The target was a squalene-hopene cyclase sequence from Pseudomonadota, possibly a single domain of the enzyme. Its binding site was a largely helical surface of aromatic and aliphatic side chains, bordered by loops and charged residues. The starting design was a 93-residue minibinder.

Target sequence: MANLCLTAQKRTQQPDGSWWGRWGTNYIYGTWSVLAGLALAGEDKSQPYIARAIEWLRSRQHADGGWGETNDSYIDPKLSGTNGGESTSNFTAWALLAQMAFGDCESDSVKRGIAYLQSVQQEDGFWWHRSHNAPGFPRIFYLKYHGYTAYFPLWALARYRRLAGAAAARGSATRGAAAVPATDTAVA

Starting binder sequence: GFFFFNFFDLEDMKEMMEMLKELAENNGTGDPKALAEIMQKYFRDFMEQFEKYAKDKKDKDDPFSPEDFEMFMMAFQMFMNDLMMEFAEFKKR

Predicted structure:
Amino acid sequence: MANLCLTAQKRTQQPDGSWWGRWGTNYIYGTWSVLAGLALAGEDKSQPYIARAIEWLRSRQHADGGWGETNDSYIDPKLSGTNGGESTSNFTAWALLAQMAFGDCESDSVKRGIAYLQSVQQEDGFWWHRSHNAPGFPRIFYLKYHGYTAYFPLWALARYRRLAGAAAARGSATRGAAAVPATDTAVA
Amino acid sequence: GFFFFNFFDLEDMKEMMEMLKELAENNGTGDPKALAEIMQKYFRDFMEQFEKYAKDKKDKDDPFSPEDFEMFMMAFQMFMNDLMMEFAEFKKR
């Protein structure tokens, strides 16, 4: 099972590094599900094909730190990982869970994504979908509409808090190297 | 088997339950200890259903498939929806 699954995943990876989800799920979700499985199988995040997938996720990150993906990517692969620049909590959570599956809680990408989730967190601590009585999206996957925007962001924040706490404990023993300032001589 | 549990990472689930308890305390909902007990009951019920499903697959020599992943995610969604409804009920108190 494990070796054949790994070979199949490498073979089905898109040229841009993403994976298309089964039954027409979006590319961010598909990439998350594959990366989570690879991390559980013990794959090394330094593997080139895994690095390409992480790079793809980061290439789709918006300036606000979030992610979003239109359901139209199911029909048109050129729209993979895009939503006209509009971020949503569920796609942001999946992109974060994908990166954190390999222990990443310190990268700029993960920190910005967590900050996005915190910035749109509602007063009760959740990310409830704003749809009123509409069934789901008008497309194929009505079942994916409901609570995904509420509890996947909770899962992402929980994993981040757990990983960041562990990293802080290790970092107190090894954080002797100060971050080199990213000073640019072209400062205006 | 264990891949599904590691996929959700039981430590993540424990941390999620702790965060829900903190939200209940911060929102002034009823008795946070009573809420935690209800949440643990829902979590235990969810795990029992999954374990029964996994045992049935093994007894029938029916390997895990992509359809099983989708069913597990639907069950997780139902579990989380039930939990959120309990949280909302405690918020009213």

At the outset, binder helix 2 lay along target L154, W155 and A158, with its acidic residues facing target R159, R161 and R162. Binder helix 4 covered target Y148, Y151 and F152, while helix 1 reached target W32, A36 and L40. Structures and binding effects all came from a model's predictions, and none was measured. Every mutation was in the binder, and each variant was compared with the parent sequence, meaning the best design up to that point.

The variant carrying L23I and I38K was predicted to boost binding. In helix 2, isoleucine rested against target G125 and F126 just as leucine had, while position 38 in helix 3 had no lasting target contact before or after. The branched isoleucine may have suited this loop, but the contacts did not explain the gain or show which mutation caused it. Both entered the parent sequence.

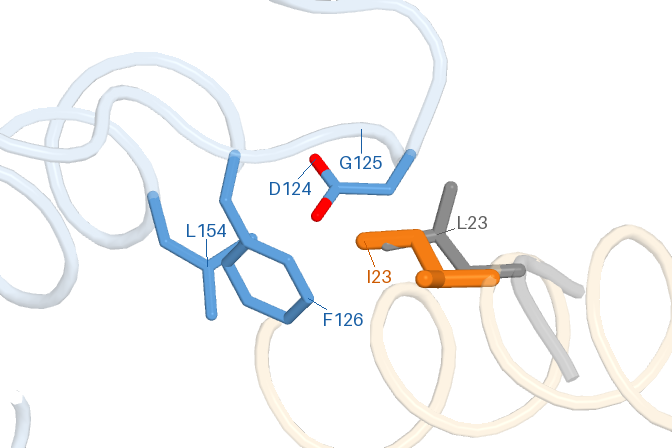
L23I beside target D124, G125, F126 and L154, with the old side chain in gray, the new one in orange and target residues in blue. Dashes in these pictures mark polar contacts in a single prediction; the text goes by what most predictions agree on, which may be fewer bonds.

F2Y together with M16E was predicted to diminish binding sharply, and the model could no longer place the binder reliably. Binder F2 had made no stable contact, whereas M16 in helix 2 had nestled against target L154, W155 and A158. Burying a carboxylate on that nonpolar patch was the likelier cause, although it was not tested alone. Neither mutation was kept.

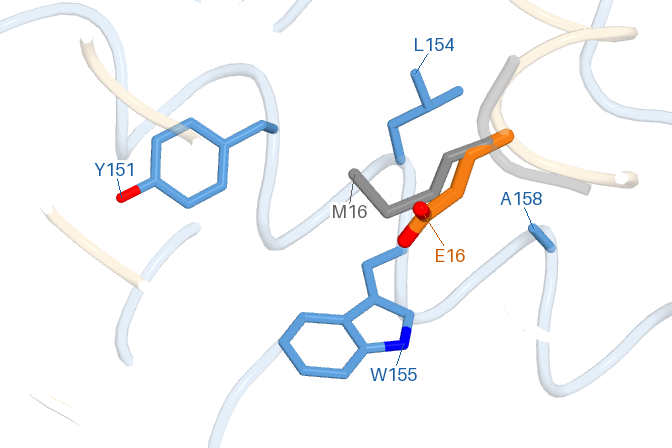
M16E with target Y151, L154, W155 and A158.

With F7L and S65A, predicted binding was essentially unchanged. Leucine in helix 1 preserved the phenylalanine's contact with target A36 and added a backbone hydrogen bond with target R159. Binder loop position 65 stayed clear of the target, and binder F76 lost contact with target F152. The parent sequence was retained.

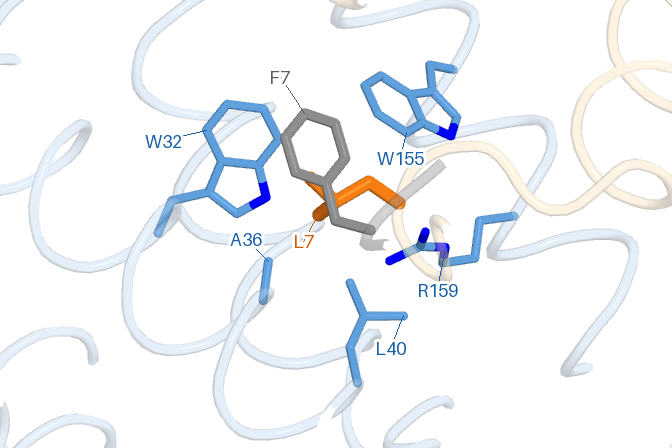
F7L among target W32, A36, L40, W155 and R159.

F7M paired with L20I also left predicted binding about where it was. Binder M7 reached target L40 as well as A36, while I20 in helix 2 held on to target L154 but gave up F126. Position 7 thus appeared to accept several hydrophobic side chains, with no evident need for a ring. The pair was not adopted.

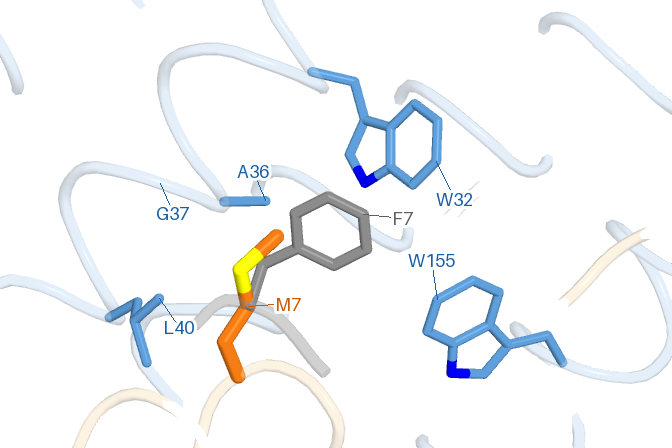
F7M near target W32, A36, G37, L40 and W155.

A large drop in binding was predicted for L20R with A88F. Binder R20 touched target F126 but lost L154, and position 88 in helix 5 made no persistent contact in either form. The binder shifted, separating its F76 from target F152 and its Q77 from target Y151. Since isoleucine had been tolerated at position 20, a long, charged side chain probably fitted this nonpolar spot poorly, though A88F could have contributed. Both were discarded.

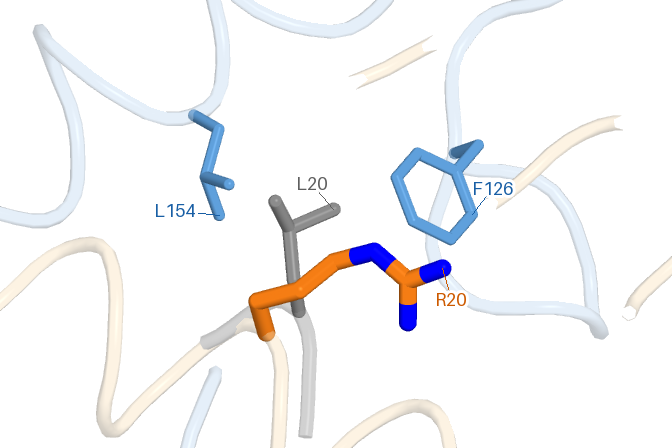
L20R next to target F126 and L154.

D9N and K91R made no appreciable difference to predicted binding. Binder loop residue 9 traded its salt bridge with target R162 for a glancing contact, suggesting that this charge pair was dispensable. In helix 5, R91 maintained the lysine's salt bridge with target D124 and also lay against that residue. Binder F76 lost target F152, and the parent sequence stayed as it was.

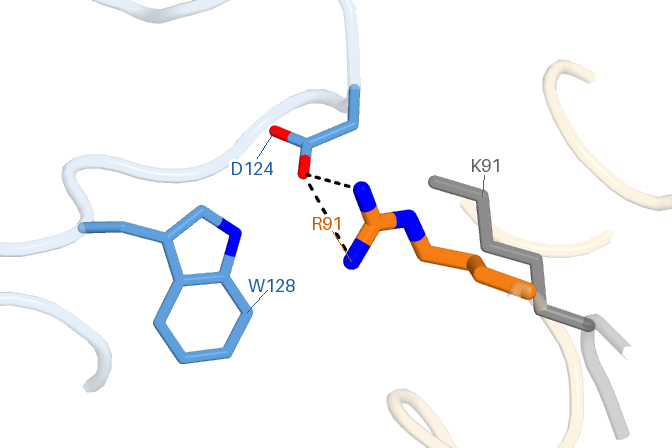
K91R with target D124 and W128.

Combining M19V with E22A, both in helix 2, was predicted to diminish binding. Binder M19 had spanned target L154, L157, A158 and R161, but the shorter valine reached only L154 and R161. Alanine at position 22 meanwhile removed a salt bridge with target R161. Either loss could have accounted for the decline, and the variant was dropped.

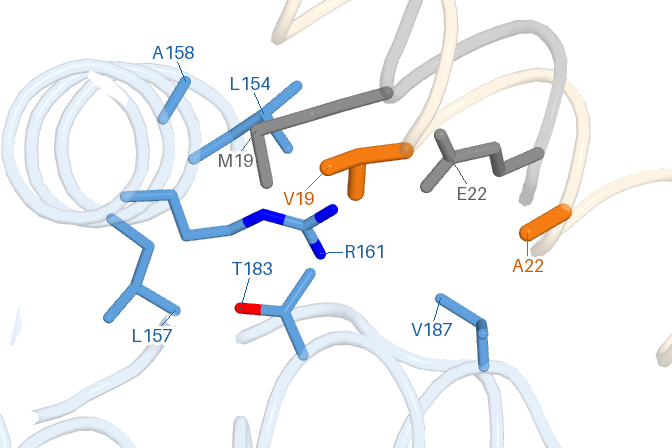
M19V and E22A with target L154, L157, A158 and R161.

F4N plus Q77E was predicted to boost binding. Position 4 in helix 1 had no regular target contact either way, and E77 in helix 4 only grazed target Y148 and Y151, against which glutamine had packed. The binder settled into a new position, bringing its M13 onto target W155 and its P66 onto target G37, while its D9 switched from target R162 to R159. Binder F7 and F76 lost target A36 and F152, respectively. The gain may have come from this reseating and could not be assigned to one mutation. Both were carried forward.

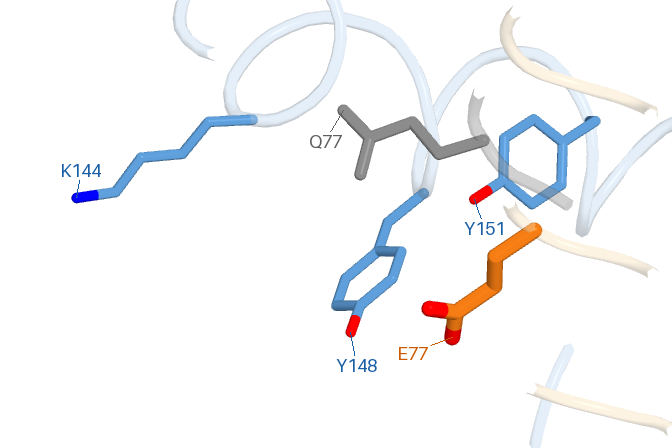
Q77E near target K144, Y148 and Y151.

Predicted binding held roughly steady with E70Y and D82S, both in helix 4. Binder E70 had no consistent contact in the parent, whereas tyrosine lay against target R22, W23 and S33 and hydrogen-bonded to S33. Position 82 remained out of contact. Binder E67 gained a salt bridge with target R22 and binder F76 regained target F152, but binder F72 left target W155. The added contacts brought no net benefit, so the parent sequence stood.

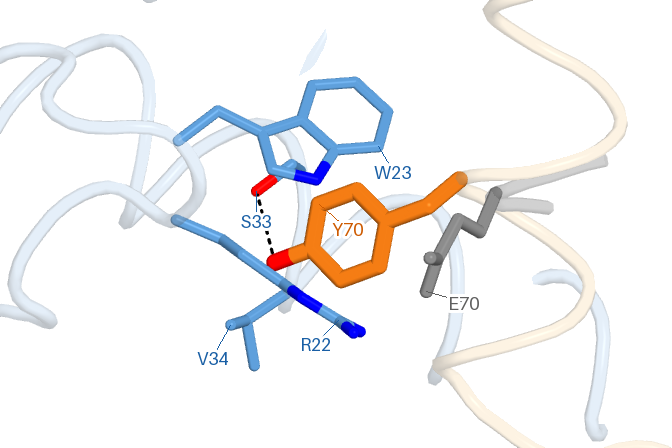
E70Y with target R22, W23, S33 and V34.

I23T with F72M was predicted to diminish binding. The smaller, polar threonine let go of target G125 and F126 and merely brushed D124, and the nearby binder N27 lost its hydrogen bond to the target D124 backbone. In helix 4, methionine failed to reproduce the contact of binder F72 with target W155. Binder F7 regained target A36 and binder D9 returned from target R159 to R162, but the lost nonpolar packing apparently mattered more. Neither mutation was retained.

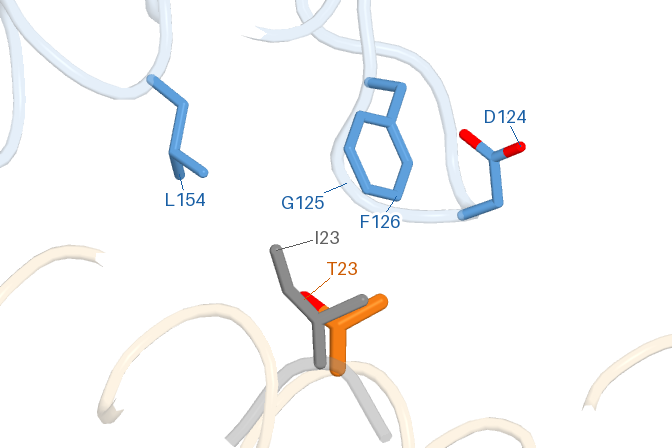
I23T beside target D124, G125, F126 and L154.

D9N, this time with F87D, was predicted to boost binding. Both loop positions lost their partners: residue 9 its salt bridge with target R159, and residue 87 its contact with target F126. Binder L20 and M84 also left target F126, and the salt bridge from binder K91 to target D124 broke. Helix 3 moved in instead, with binder P32 against target D124 and binder L35 against target F126 and W128. Removing the bulky ring at position 87 may have made room for it. D9N had looked neutral earlier, but with another partner and parent, so credit remained uncertain. Both joined the parent sequence.

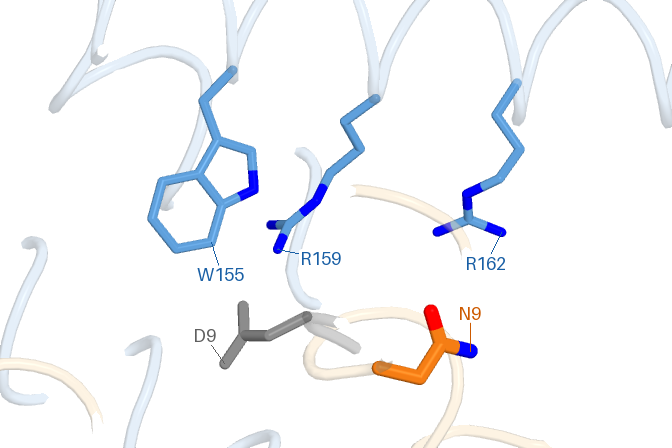
D9N near target W155, R159 and R162.

For M19I and N26K in helix 2, the model predicted greatly diminished binding. Binder I19 touched the same target residues as methionine had, and position 26 stayed off the target. The binder nevertheless shifted, gaining contacts with target W155 and R161 while its F64 lost target L40 and its P66 lost target G37 and A41. Valine and isoleucine both branch close to the backbone and may have fitted position 19 less well than flexible methionine, but neither was tested alone. The variant was set aside.

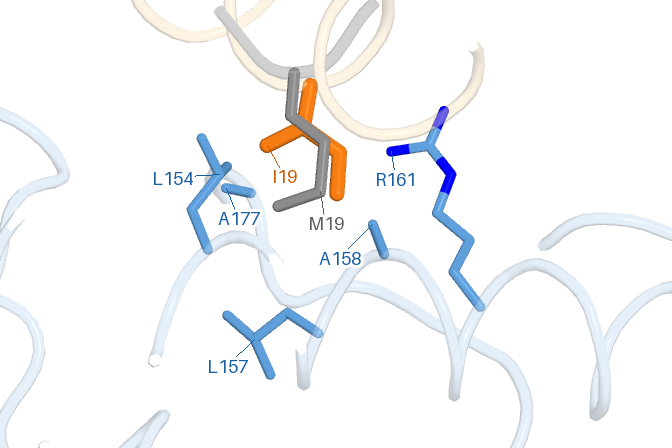
M19I with target L154, L157, A158 and R161.

F5L with D31A was predicted to diminish binding. Leucine in helix 1 packed against target L40, which phenylalanine had only skimmed, and position 31 in helix 3 had no stable contact. Binder N6, F7 and E15 gained contacts with target R159, W32 and R161, respectively. However, binder P66 came away from target G37 and A41, and binder F72 from target W155. Closer contact by helix 1 may have come at the expense of helix 4, and the parent sequence was kept.

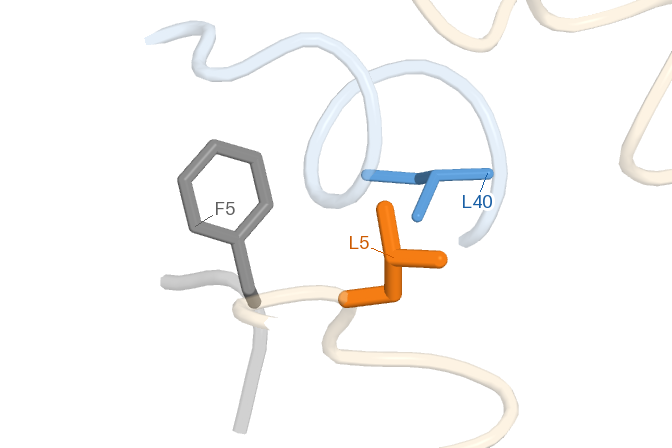
F5L next to target L40.

Binding was predicted to fall steeply with N6G and F8V in helix 1. Binder G6 made slight contact with target A36 where asparagine had none, and position 8 went from brushing target R159 to brushing W155. The binder moved, restoring the contact of its L20 with target F126 but again detaching its P66 and F72. Glycine and valine both form helices poorly, so altered binder structure was a plausible cause. Neither was carried forward.

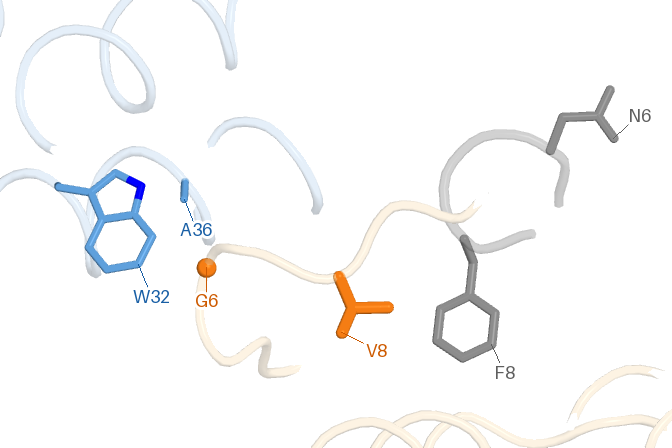
F8V and N6G near target W32 and A36, with the old binder laid onto the new pose.

F3M combined with D12N was predicted to diminish binding severely, leaving no dependable bound structure. Binder F3 had no sustained contact in the parent. Binder D12 in helix 2, by contrast, had hydrogen-bonded to target W155 and formed salt bridges with target R159 and R162. Asparagine is similar in size but uncharged, so loss of that charge was the more probable explanation, though it was not isolated. Both mutations were rejected.

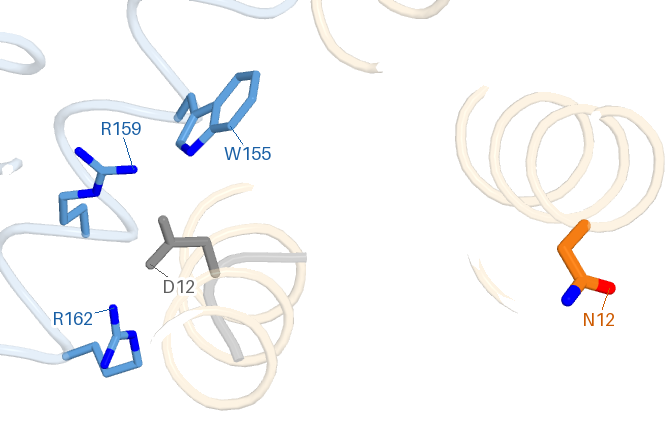
D12N with target W155, R159 and R162, the variant laid onto the parent's pose.

The best design overall carried F4N, D9N, L23I, I38K, Q77E and F87D. It was predicted to bind far better than the starting design, with a confidently modelled interface in which binder E77 formed a salt bridge with target K144.

Final binder sequence: GFFNFNFFNLEDMKEMMEMLKEIAENNGTGDPKALAEKMQKYFRDFMEQFEKYAKDKKDKDDPFSPEDFEMFMMAFEMFMNDLMMEDAEFKKR

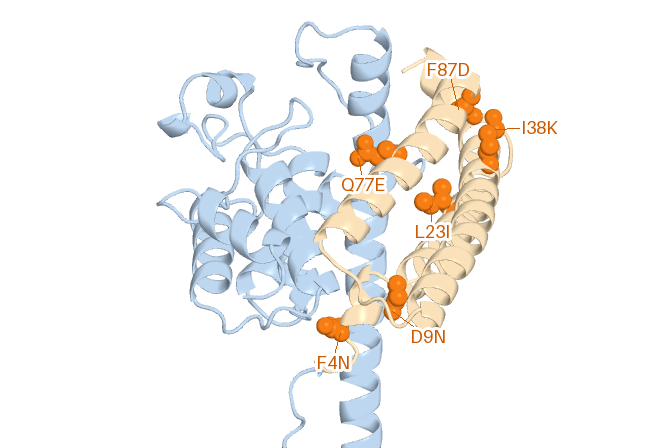
The final complex, with the target in pale blue, the binder in pale orange and side chains that differ from the start as orange spheres.

Taken together, the predictions favored a binder whose helix 2 matched the target's nonpolar patch and the arginines beside it. That meant methionines at binder positions 16 and 19 over target L154 and A158, leucine or isoleucine at 20, and a nonpolar residue such as isoleucine at 23 against target G125 and F126. Binder D12 supplied an acid between target R159 and R162, and E15 and E22 paired with target R161, whereas the acid at position 9 seemed expendable. The best design also held binder P66 against target G37 and A41, binder F72 and F76 against target W155, and binder L35 against target F126 and W128.

The predictions disfavored variants that put charge at binder position 16 or 20, neutralized D12, placed valine or isoleucine at 19, or pulled P66 off the target. Because mutations came in pairs, these single-position preferences remained inferences. Extra contacts at the margins, as at binder positions 5 and 70, did not bring better predicted binding.